# Designing a minibinder against an archaeal riboflavin kinase

The target, riboflavin kinase from a Candidatus Bathyarchaeota archaeon: MSVILEAKYPPSLTIEGTVFSGLGEGAYYVTREAYRRQFIEKLGFDPYPGTLNLKLTTEYDVEAAADLESYPAIVIEGFKNENRTYGPVRCFHALVNNREKGAVVMALRSHYNMSVLEVIAPVYLRGKLKLKDGSRVKVTVFVEAGSDGGRG

The starting 91-residue minibinder: EEEDEEYWLFIYNKKTKLLYMFELSGKELKTVFNEAEKLAEDGTSSSEIFDVLLRLLKPITGDASPWPNKSQQDDGDGDDDNDFDLWVRPI

Predicted starting complex, target first:
């Protein structure tokens, strides 16, 4: 009998939201080289330069997203360049529509409220999943996967 | 049949804090669990079993996504008997 062989469901939260088009602010963060290198190192994929933006419309989904603040996150460290300071980004591994691997990203400097969830992935999620504004998306967010690395 | 169904297999490395995710058929999942069980019965360390499973899984997925290999954080908490966790989720 081996503890290794006891497969179980991963600890996760399920959050549903509605696709909307942002003003490109998420793409701006993802394309920065200092962030991108850390995404590759710490999340294990090179993100598509853009985010999938989801509006959370139910109390359950808003509270689930807020609950992520209480879990250890994978932390992408902030940095500075000539004119600007870029804050840290908290990340969680995720599945989109139970099909596409990605990560939820939560930037501390974002002005979006708790009713917006941002997702990055190595692929263009809208194209691959045939999503458009108004599409409903389910995100499975894995928690405790980065339990000791989540000091943010 | 279960062998024709698809599953997510997750392998969580507790040292590096990296999560590896594989899309497998039920047949491939059975192969992975059989190999892991065989190695465990032979007394293979959990660290070595993890390495074997990752090598077995790379060709099966054909996934072009990079897998983490450079993050290094060794906490070594004394309560864990294993260096990794296996998790399964049906698709």
């Amino acid at each position: 009998m081996s503890v290794i062989l006891e497969a179980k469901y991963p600890p996760s939260l399920t959050i549903e939201g509605t696709v909307f088009s942002g003003l490109g602010e998420g793409a701006y963060y993802v394309t920065r080289e200092a962030y991108r290198r850390q995404f590759i190192e710490k999340l294990g994929f090179d993100p598509y330069p853009g985010t999938l933006n989801l509006k959370l419309t139910t109390e359950y989904d808003v509270e689930a997203a807020a609950d992520l603040e209480s879990y250890p996150a994978i932390v992408i460290e902030g940095f500075k360049n000539e004119n600007r300071t870029y804050g840290p980004v908290r990340c969680f591994h995720a599945l989109v529509n139970n099909r596409e691997k990605g990560a939820v990203v939560m930037a501390l400097r974002s002005h979006y409220n708790m009713s917006v969830l941002e997702v990055i992935a190595p692929v263009y999620l809208r194209g691959k999943l045939k999503l458009k504004d108004g599409s409903r998306v389910k995100v499975t967010v894995f928690v405790e996967a980065g339990s000791d690395g989540g000091r943010g | 049949e279960e062998e024709d169904e698809e599953y997510w297999l997750f392998i969580y490395n507790k040292k590096t804090k990296l999560l590896y995710m594989f899309e497998l058929s039920g047949k491939e999942l059975k192969t992975v669990f059989n190999e892991a069980e065989k190695l465990a019965e032979d007394g293979t360390s959990s660290s070595e079993i993890f390495d074997v499973l990752l090598r077995l899984l790379k060709p099966i997925t054909g996934d072009a996504s990079p897998w983490p290999n450079k993050s290094q954080q060794d906490d070594g908490d004394g309560d864990d008997d294993n260096d990794f966790d296996l998790w399964v989720r049906p698709i």

The site on the target takes in the N-terminal stretch from Leu5 to Pro11, a helix end at Glu41 to Gly44, Ile74, the strands and turn from His93 to Lys101, and the C-terminal stretch from Thr140 onward. Every structure and outcome here is computed, and none has been measured in the laboratory.

Each candidate is built on the best design so far, the baseline, and compared with it. Replacements are always in the binder, and the residues they contact are the target's. The first baseline is the starting design, which the prediction cannot place reliably on the target.

1. Pro68Asn changes a binder loop residue that has no assignable contacts yet. The candidate comes out level in the prediction and is not kept. Asn68 finds no lasting partner, so a more flexible, polar residue here seems insufficient to settle the binder.

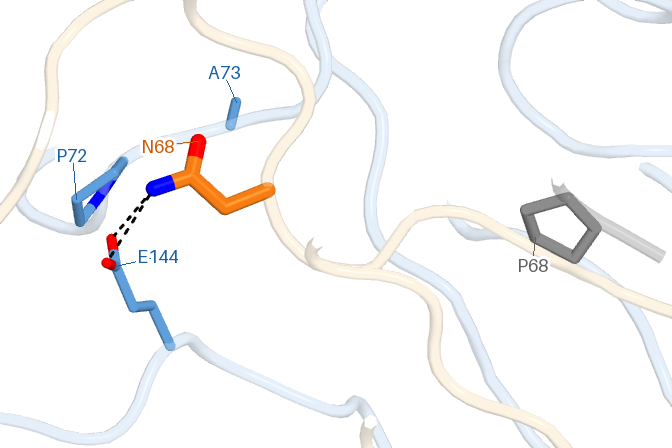
Pro68Asn near target Pro72, Ala73 and Glu144, with the old binder laid onto the new pose and, as in all close-ups, the old side chain gray, the new one orange and target residues blue. In every panel, a dashed line is a polar contact in that particular model; the text counts only contacts that most of the models share.

2. Glu37Phe puts an aromatic ring in place of an acid in the first helix, again with no defined contacts to lose. The prediction is essentially unchanged, and the baseline stays. The binder still has no dependable placement.

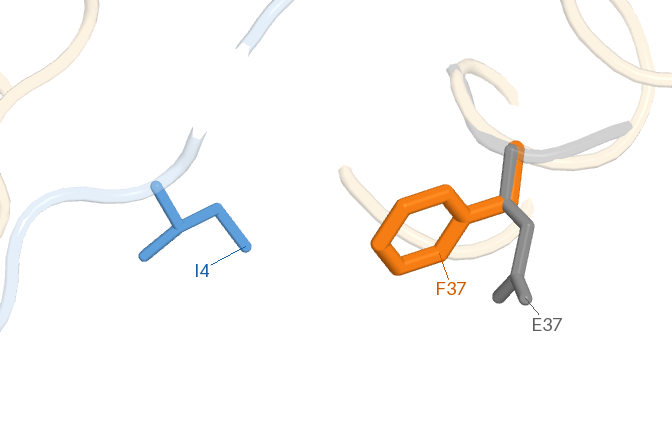
Glu37Phe near target Ile4, with the old binder laid onto the new pose.

3. Leu19Gln/Trp67Asp/Trp87Ile alters the second strand, the long loop and the third strand, none yet with known partners. This candidate comes out behind in the prediction. Its placement remains uncertain, so contacts cannot explain the result, though all three replacements give up hydrophobic surface.

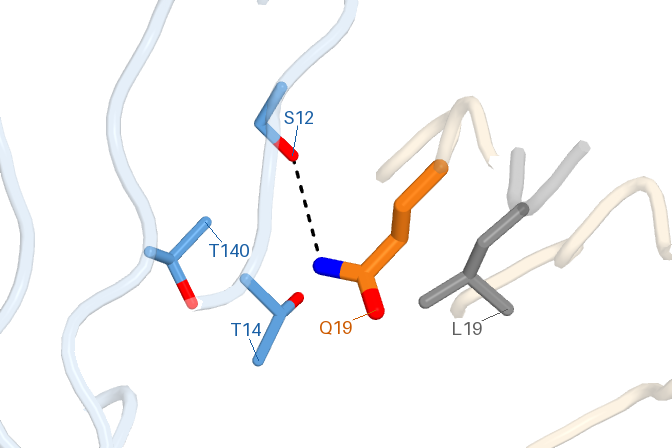
Leu19Gln near target Ser12, Thr14 and Thr140, with the old binder laid onto the new pose.

4. Phe10Val/Arg89Leu changes the first and third strands of the still unplaced binder. The result is a tie in the prediction, and neither is kept. Leu89 lies against target Tyr9, Pro10 and Phe142, while Val10 makes no consistent contact. That patch can evidently accommodate an aliphatic side chain, although the pair brings no net gain.

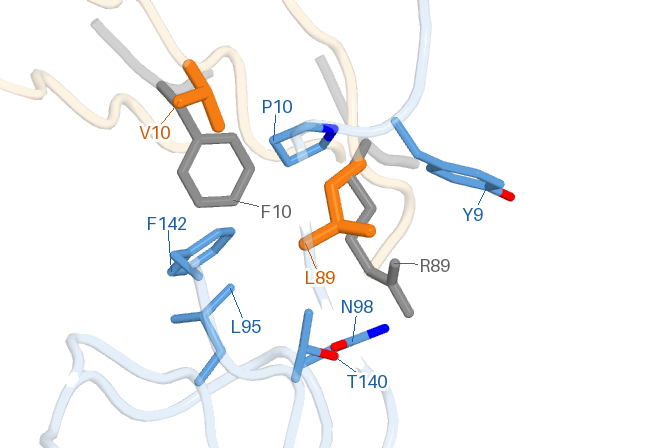
Arg89Leu and Phe10Val with target Tyr9, Pro10, Leu95 and Phe142.

5. Trp87Tyr exchanges one aromatic for another in the third strand, where the tryptophan has no established contacts. It comes out ahead in the prediction and becomes the baseline. Tyr87 rests against target Ile4, Tyr9 and Pro10, and the binder now has a defined position. Aromatic rings pair well with proline, and the smaller ring probably fits this N-terminal stretch more easily than the indole.

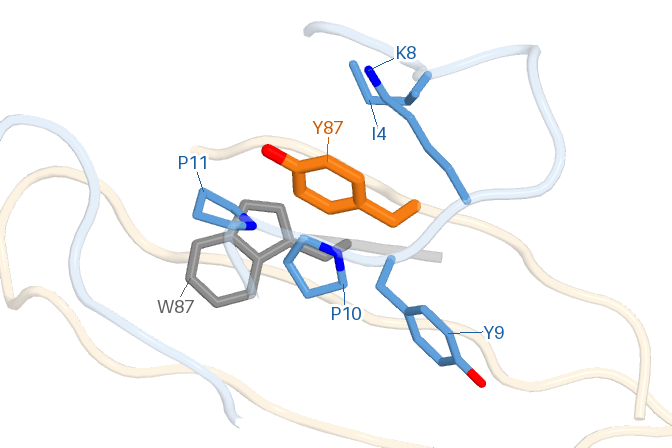
Trp87Tyr with target Ile4, Lys8, Tyr9, Pro10 and Pro11.

6. Trp67Phe/Asn69Lys/Gln73Arg reworks the long loop. Trp67 lies against target His93, Ala94, Lys101, Gly102 and Phe142, Asn69 grazes His93, and Gln73 has no regular partner. The prediction puts the candidate behind. Phe67 and Arg73 hold no stable contacts, and Lys69 only brushes target Glu41. The binder shifts, losing its Trp8 hydrogen bond to Asn98, its Met21 contact with Leu95 and its Glu23 salt bridge to Arg99. Losing the broad indole is a plausible cause, but it is not tested alone.

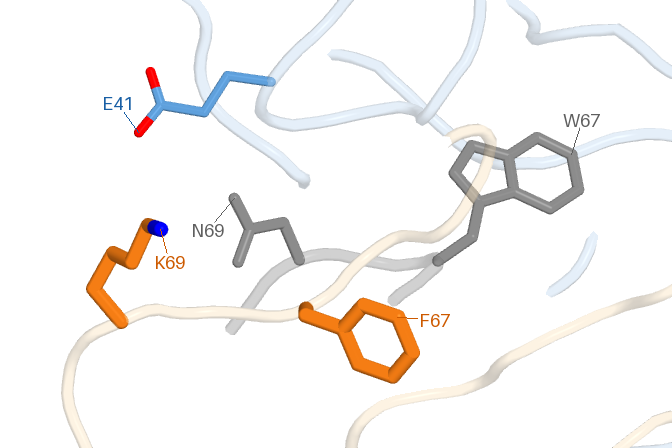
Trp67Phe and Asn69Lys with target Glu41, the old binder laid onto the new pose.

7. Met21Arg replaces a second-strand methionine that sits against target Leu95 and Lys101. The candidate falls far behind in the prediction. The binder can no longer be placed with confidence. With these binder neighbors, Trp8 among them, there may be no comfortable room for a long, charged side chain next to the target's lysine.

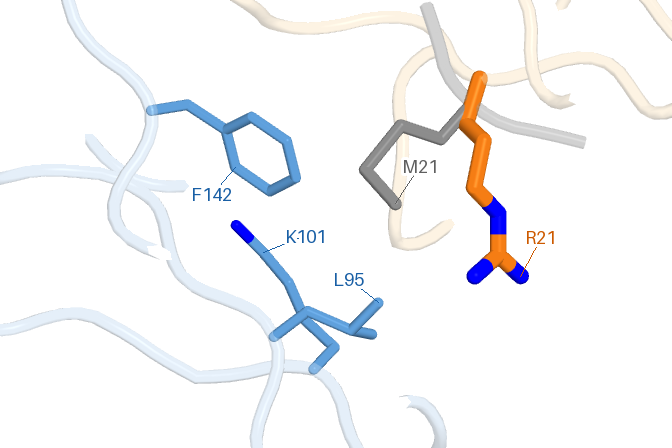
Met21Arg with target Leu95, Lys101 and Phe142.

8. Phe33Leu/Lys70Phe/Arg89Met spans the first helix, long loop and third strand. Phe33 touches target Val3, Lys70 has no fixed partner, and Arg89 lies against and hydrogen-bonds to Tyr9. Together they come out far ahead in the prediction, and all three enter the baseline. Leu33 makes no lasting contact, Phe70 meets target Phe142, and Met89 covers Tyr9, Pro10 and Asn98. As the binder shifts, Trp67 gains Leu95, Pro68 gains Gly44, and Asn69 hydrogen-bonds to the Lys42 backbone. Binder Trp8, Phe10 and Leu19 each give up a contact. Trading two positive charges for nonpolar side chains likely suits this hydrophobic surface, though the credit cannot be divided.

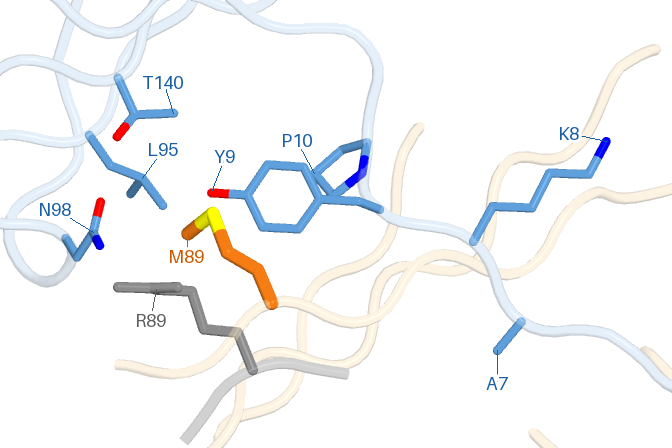
Arg89Met with target Tyr9, Pro10, Leu95 and Asn98.

9. Trp67Phe/Gln73Arg returns to the loop. Trp67 now spans target His93, Ala94, Leu95, Lys101 and Phe142, while Gln73 lies against Glu144 and hydrogen-bonds to it through its backbone. This pair comes out far behind in the prediction. Phe67 keeps only His93, Arg73 just reaches Ala145, and binder Leu86 loses its backbone hydrogen bond with Lys8, despite some new contacts elsewhere. A single ring probably cannot cover what the indole does, and the arginine gains no salt bridge to Glu144.

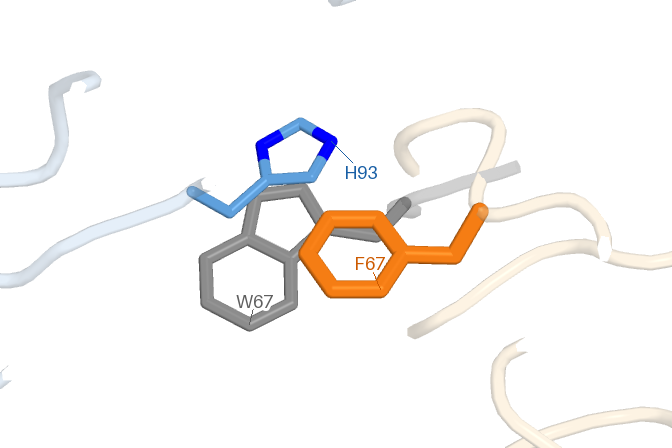
Trp67Phe with target His93, the old binder laid onto the new pose.

10. In Met21Arg/Trp67Phe/Pro68Ala, the outgoing methionine touches target Lys101 and the tryptophan spans the same patch as before. The proline sits against Leu43 and Gly44, with a backbone hydrogen bond to His93. The prediction leaves the candidate far behind. Arg21 hydrogen-bonds to the target's Arg99 backbone, Phe67 retains Leu95, Lys101 and Phe142, and Ala68 touches only His93. Binder Trp8 loses Leu95 and Lys101, and Asn69 loses its bond to Lys42. The loop seems to rearrange at the expense of the target's helix end, while Arg21 may be crowding Trp8.

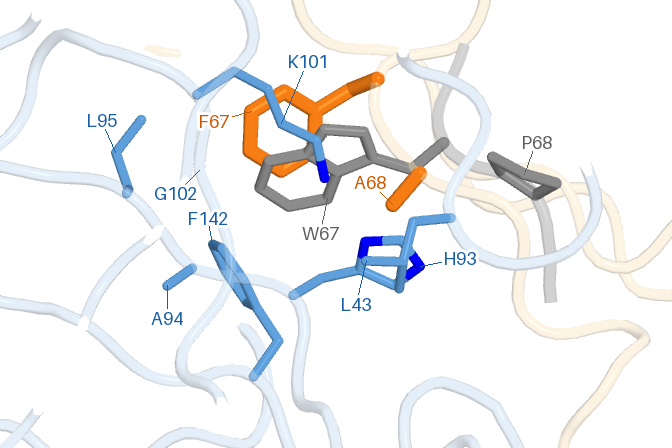
Trp67Phe and Pro68Ala with target Leu43, His93, Leu95, Lys101 and Phe142.

11. Asn69Lys, on its own, replaces a loop asparagine that hydrogen-bonds to the target's Lys42 backbone and touches Ile74. It comes out far behind in the prediction. Lys69 merely skims Val143, Glu144 and Ala145. The damage spreads along the loop: Pro68 leaves Gly44, Phe70 moves from Phe142 to Pro72 and Ala73, and Gln73 loses its bond to Glu144. The short amide appears to pin the loop to the helix end in a way that a long, flexible lysine cannot.

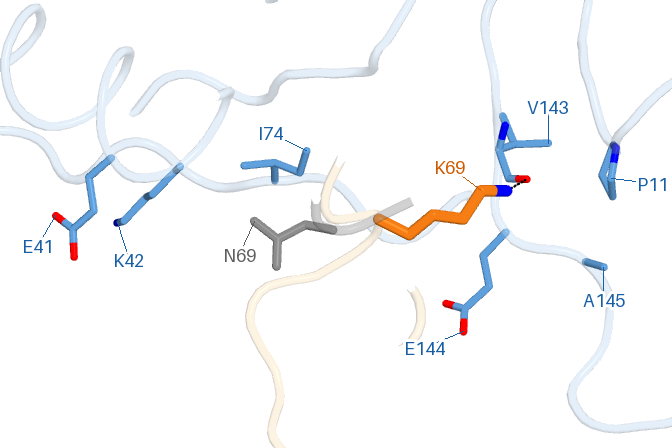
Asn69Lys with target Lys42, Ile74, Val143, Glu144 and Ala145.

12. Ala64Trp/Leu86Gln replaces a loop alanine in slight contact with target Lys101, and a third-strand leucine that touches Ala7 and shares a backbone hydrogen bond with Lys8. The candidate lands behind in the prediction. Trp64 finds no regular partner, and Gln86 keeps only a faint contact with Lys8. An unused bulky ring or a polar group beside the target's alanine could each be responsible.

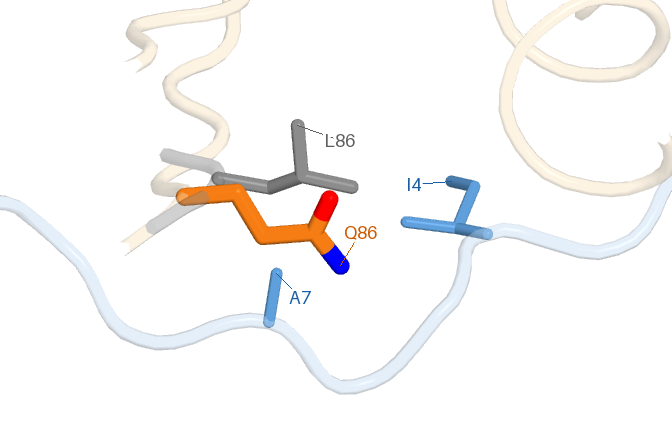
Leu86Gln with target Ile4 and Ala7.

13. Leu9Phe/Ser45Lys/Ser71Pro changes a first-strand leucine and a loop serine that make no consistent target contact, along with Ser71, which hydrogen-bonds to Glu144. The prediction is about even, so the baseline stands. Phe9 and Lys45 remain unengaged, while Pro71 lies along target Phe142, Val143 and Glu144. Binder Met89 and Asn82 gain contacts as Trp8, Phe10 and Trp67 lose some, and the exchanges apparently cancel.

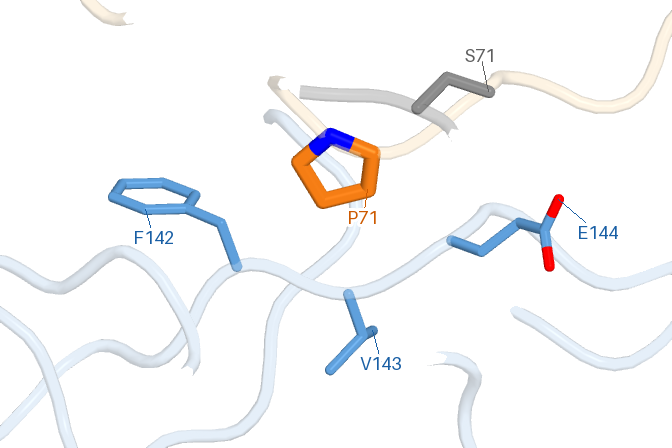
Ser71Pro with target Phe142, Val143 and Glu144.

14. Trp8Asn/Pro68Ala/Asn69Lys removes a first-strand tryptophan that lies against target Leu95, Arg99 and Lys101 and hydrogen-bonds to the Asn98 backbone. It also changes the two loop residues holding the helix end at Lys42 to Gly44. This one comes out behind in the prediction. Asn8 preserves only the hydrogen bond, Ala68 touches just His93, and Lys69 has no stable partner. Binder Gln73 loses its bond to Glu144, and Tyr87 loses Pro11. Asn69Lys is costly by itself, so the result says little about position 8.

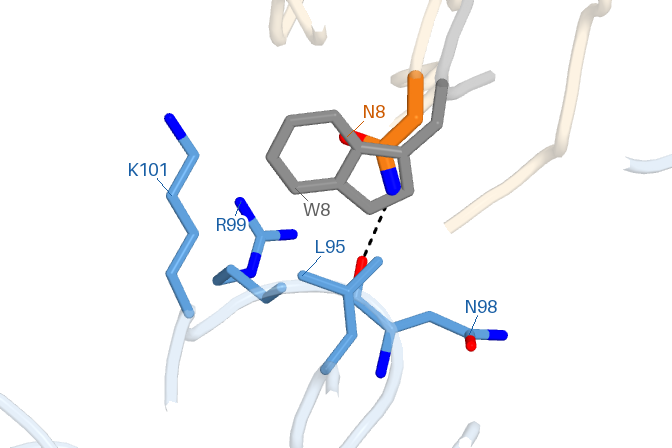
Trp8Asn with target Leu95, Asn98, Arg99 and Lys101.

15. Trp8Asn/Met21Arg pairs replacements in the first two strands, where Trp8 covers target Leu95, Arg99 and Lys101 and bonds to Asn98, and Met21 touches Lys101. The pair comes out ahead in the prediction and forms the new baseline. Asn8 keeps the hydrogen bond to the Asn98 backbone, while Arg21 lies against Leu95 and hydrogen-bonds to the Arg99 backbone. Binder Pro90 adds a backbone bond to Asn98, and Trp67 loses Ala94. Both earlier Arg21 candidates retain Trp8, which suggests that the smaller asparagine makes room for the arginine. The gain belongs to the pair.

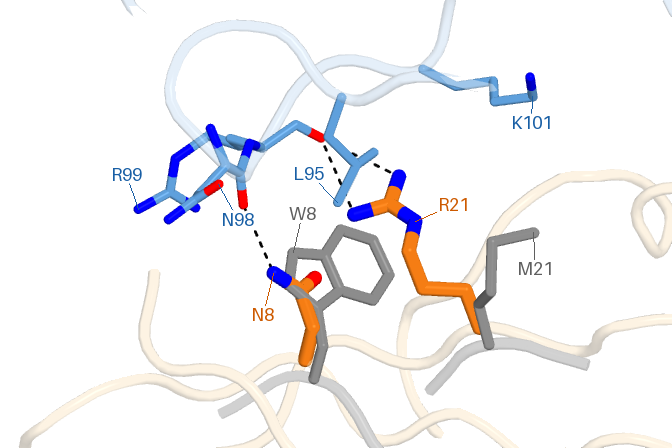
Trp8Asn and Met21Arg with target Leu95, Asn98, Arg99 and Lys101.

16. Leu86Ile moves the branch point of the third-strand residue that touches target Ala7 and pairs with the Lys8 backbone. The prediction barely distinguishes it from the baseline, which stays. Ile86 has only a glancing contact with Lys8, so those particular leucine contacts seem dispensable, at least when the side chain remains aliphatic.

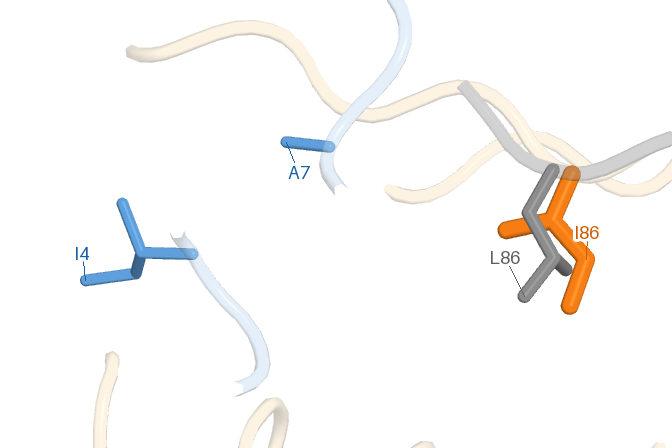
Leu86Ile with target Ile4 and Ala7.

17. Ser47Lys/Trp67Phe/Leu86Ile combines an unengaged serine in the second helix, the tryptophan spanning target His93, Leu95, Lys101 and Phe142, and the leucine beside Ala7 and Lys8. The candidate ends up behind in the prediction. Lys47 finds no partner, and Ile86 keeps the leucine's contacts and adds Ile4. Phe67 holds only His93 and Phe142, and binder Pro68 loses Leu43, Gly44 and its bond to His93, although Ser65 and Pro66 make new contacts. Since Leu86Ile alone is neutral, the smaller ring is the likeliest cause.

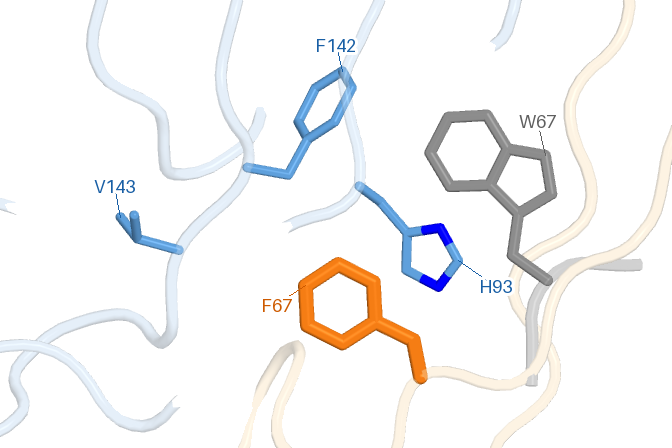
Trp67Phe with target His93, Phe142 and Val143, the old binder laid onto the new pose.

18. Glu37Lys/Gln72Lys/Leu86Ile replaces a first-helix glutamate that grazes target Leu5, a loop glutamine that touches Glu144 and hydrogen-bonds to the Val143 and Ala145 backbones, and the same leucine. It comes out level in the prediction and is not carried forward. Lys37 and Ile86 reproduce the old contacts. Lys72 bonds to the target's Ala73 backbone and, through its own backbone, to Glu144, which binder Ser71 also engages. One set of polar contacts appears to substitute for another.

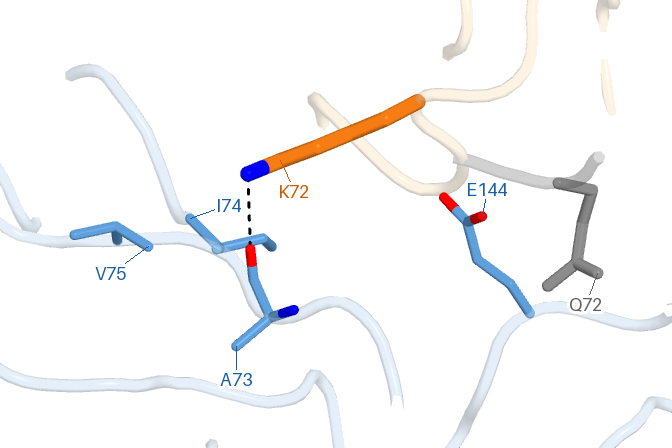
Gln72Lys with target Ala73, Ile74, Val75 and Glu144, the old binder laid onto the new pose.

The best design overall is candidate 15, carrying Trp8Asn/Met21Arg/Phe33Leu/Lys70Phe/Trp87Tyr/Arg89Met. It comes out far ahead of the start in the prediction, with a confidently modelled interface.

Its sequence: EEEDEEYNLFIYNKKTKLLYRFELSGKELKTVLNEAEKLAEDGTSSSEIFDVLLRLLKPITGDASPWPNFSQQDDGDGDDDNDFDLYVMPI

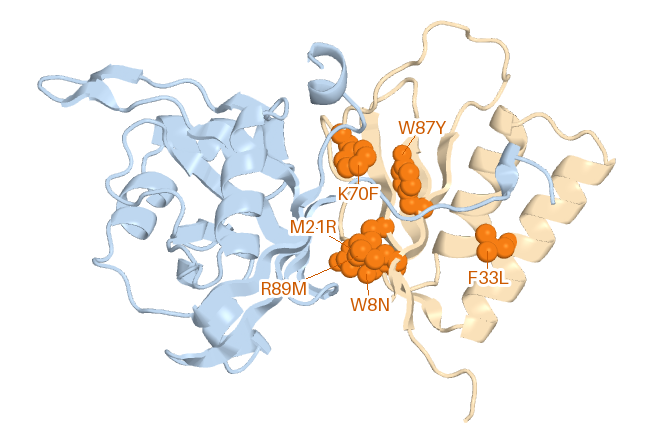
The whole final complex, with the target pale blue, the binder pale orange and side chains that differ from the start as orange spheres.

The predictions favor a binder that lays a strand along the target's N-terminal stretch. Positions 86 and 88 make backbone hydrogen bonds with target Lys8, a tyrosine at 87 covers Pro10 and Pro11, and a nonpolar methionine at 89 lies over Tyr9 and Pro10. Leucine or isoleucine serves at 86.

Across the target's His93, Leu95, Lys101 and Phe142, they favor a broad tryptophan at binder position 67, with phenylalanines at 10 and 70 also meeting Phe142. Pro68 and the short amide of Asn69 tie that loop to the target's helix end, while positions 71 and 72 allow more variety. At the target's Asn98 and Arg99, the preferred arrangement is Asn8 with Arg21, both bonding to backbone, while binder Glu6 and Glu23 form salt bridges with Arg99.

The predictions argue most directly against lysine at 69 and against arginine at 21 while Trp8 remains. Phenylalanine at 67 and alanine at 68 are also best avoided, since every candidate carrying either falls behind, although neither is tested alone.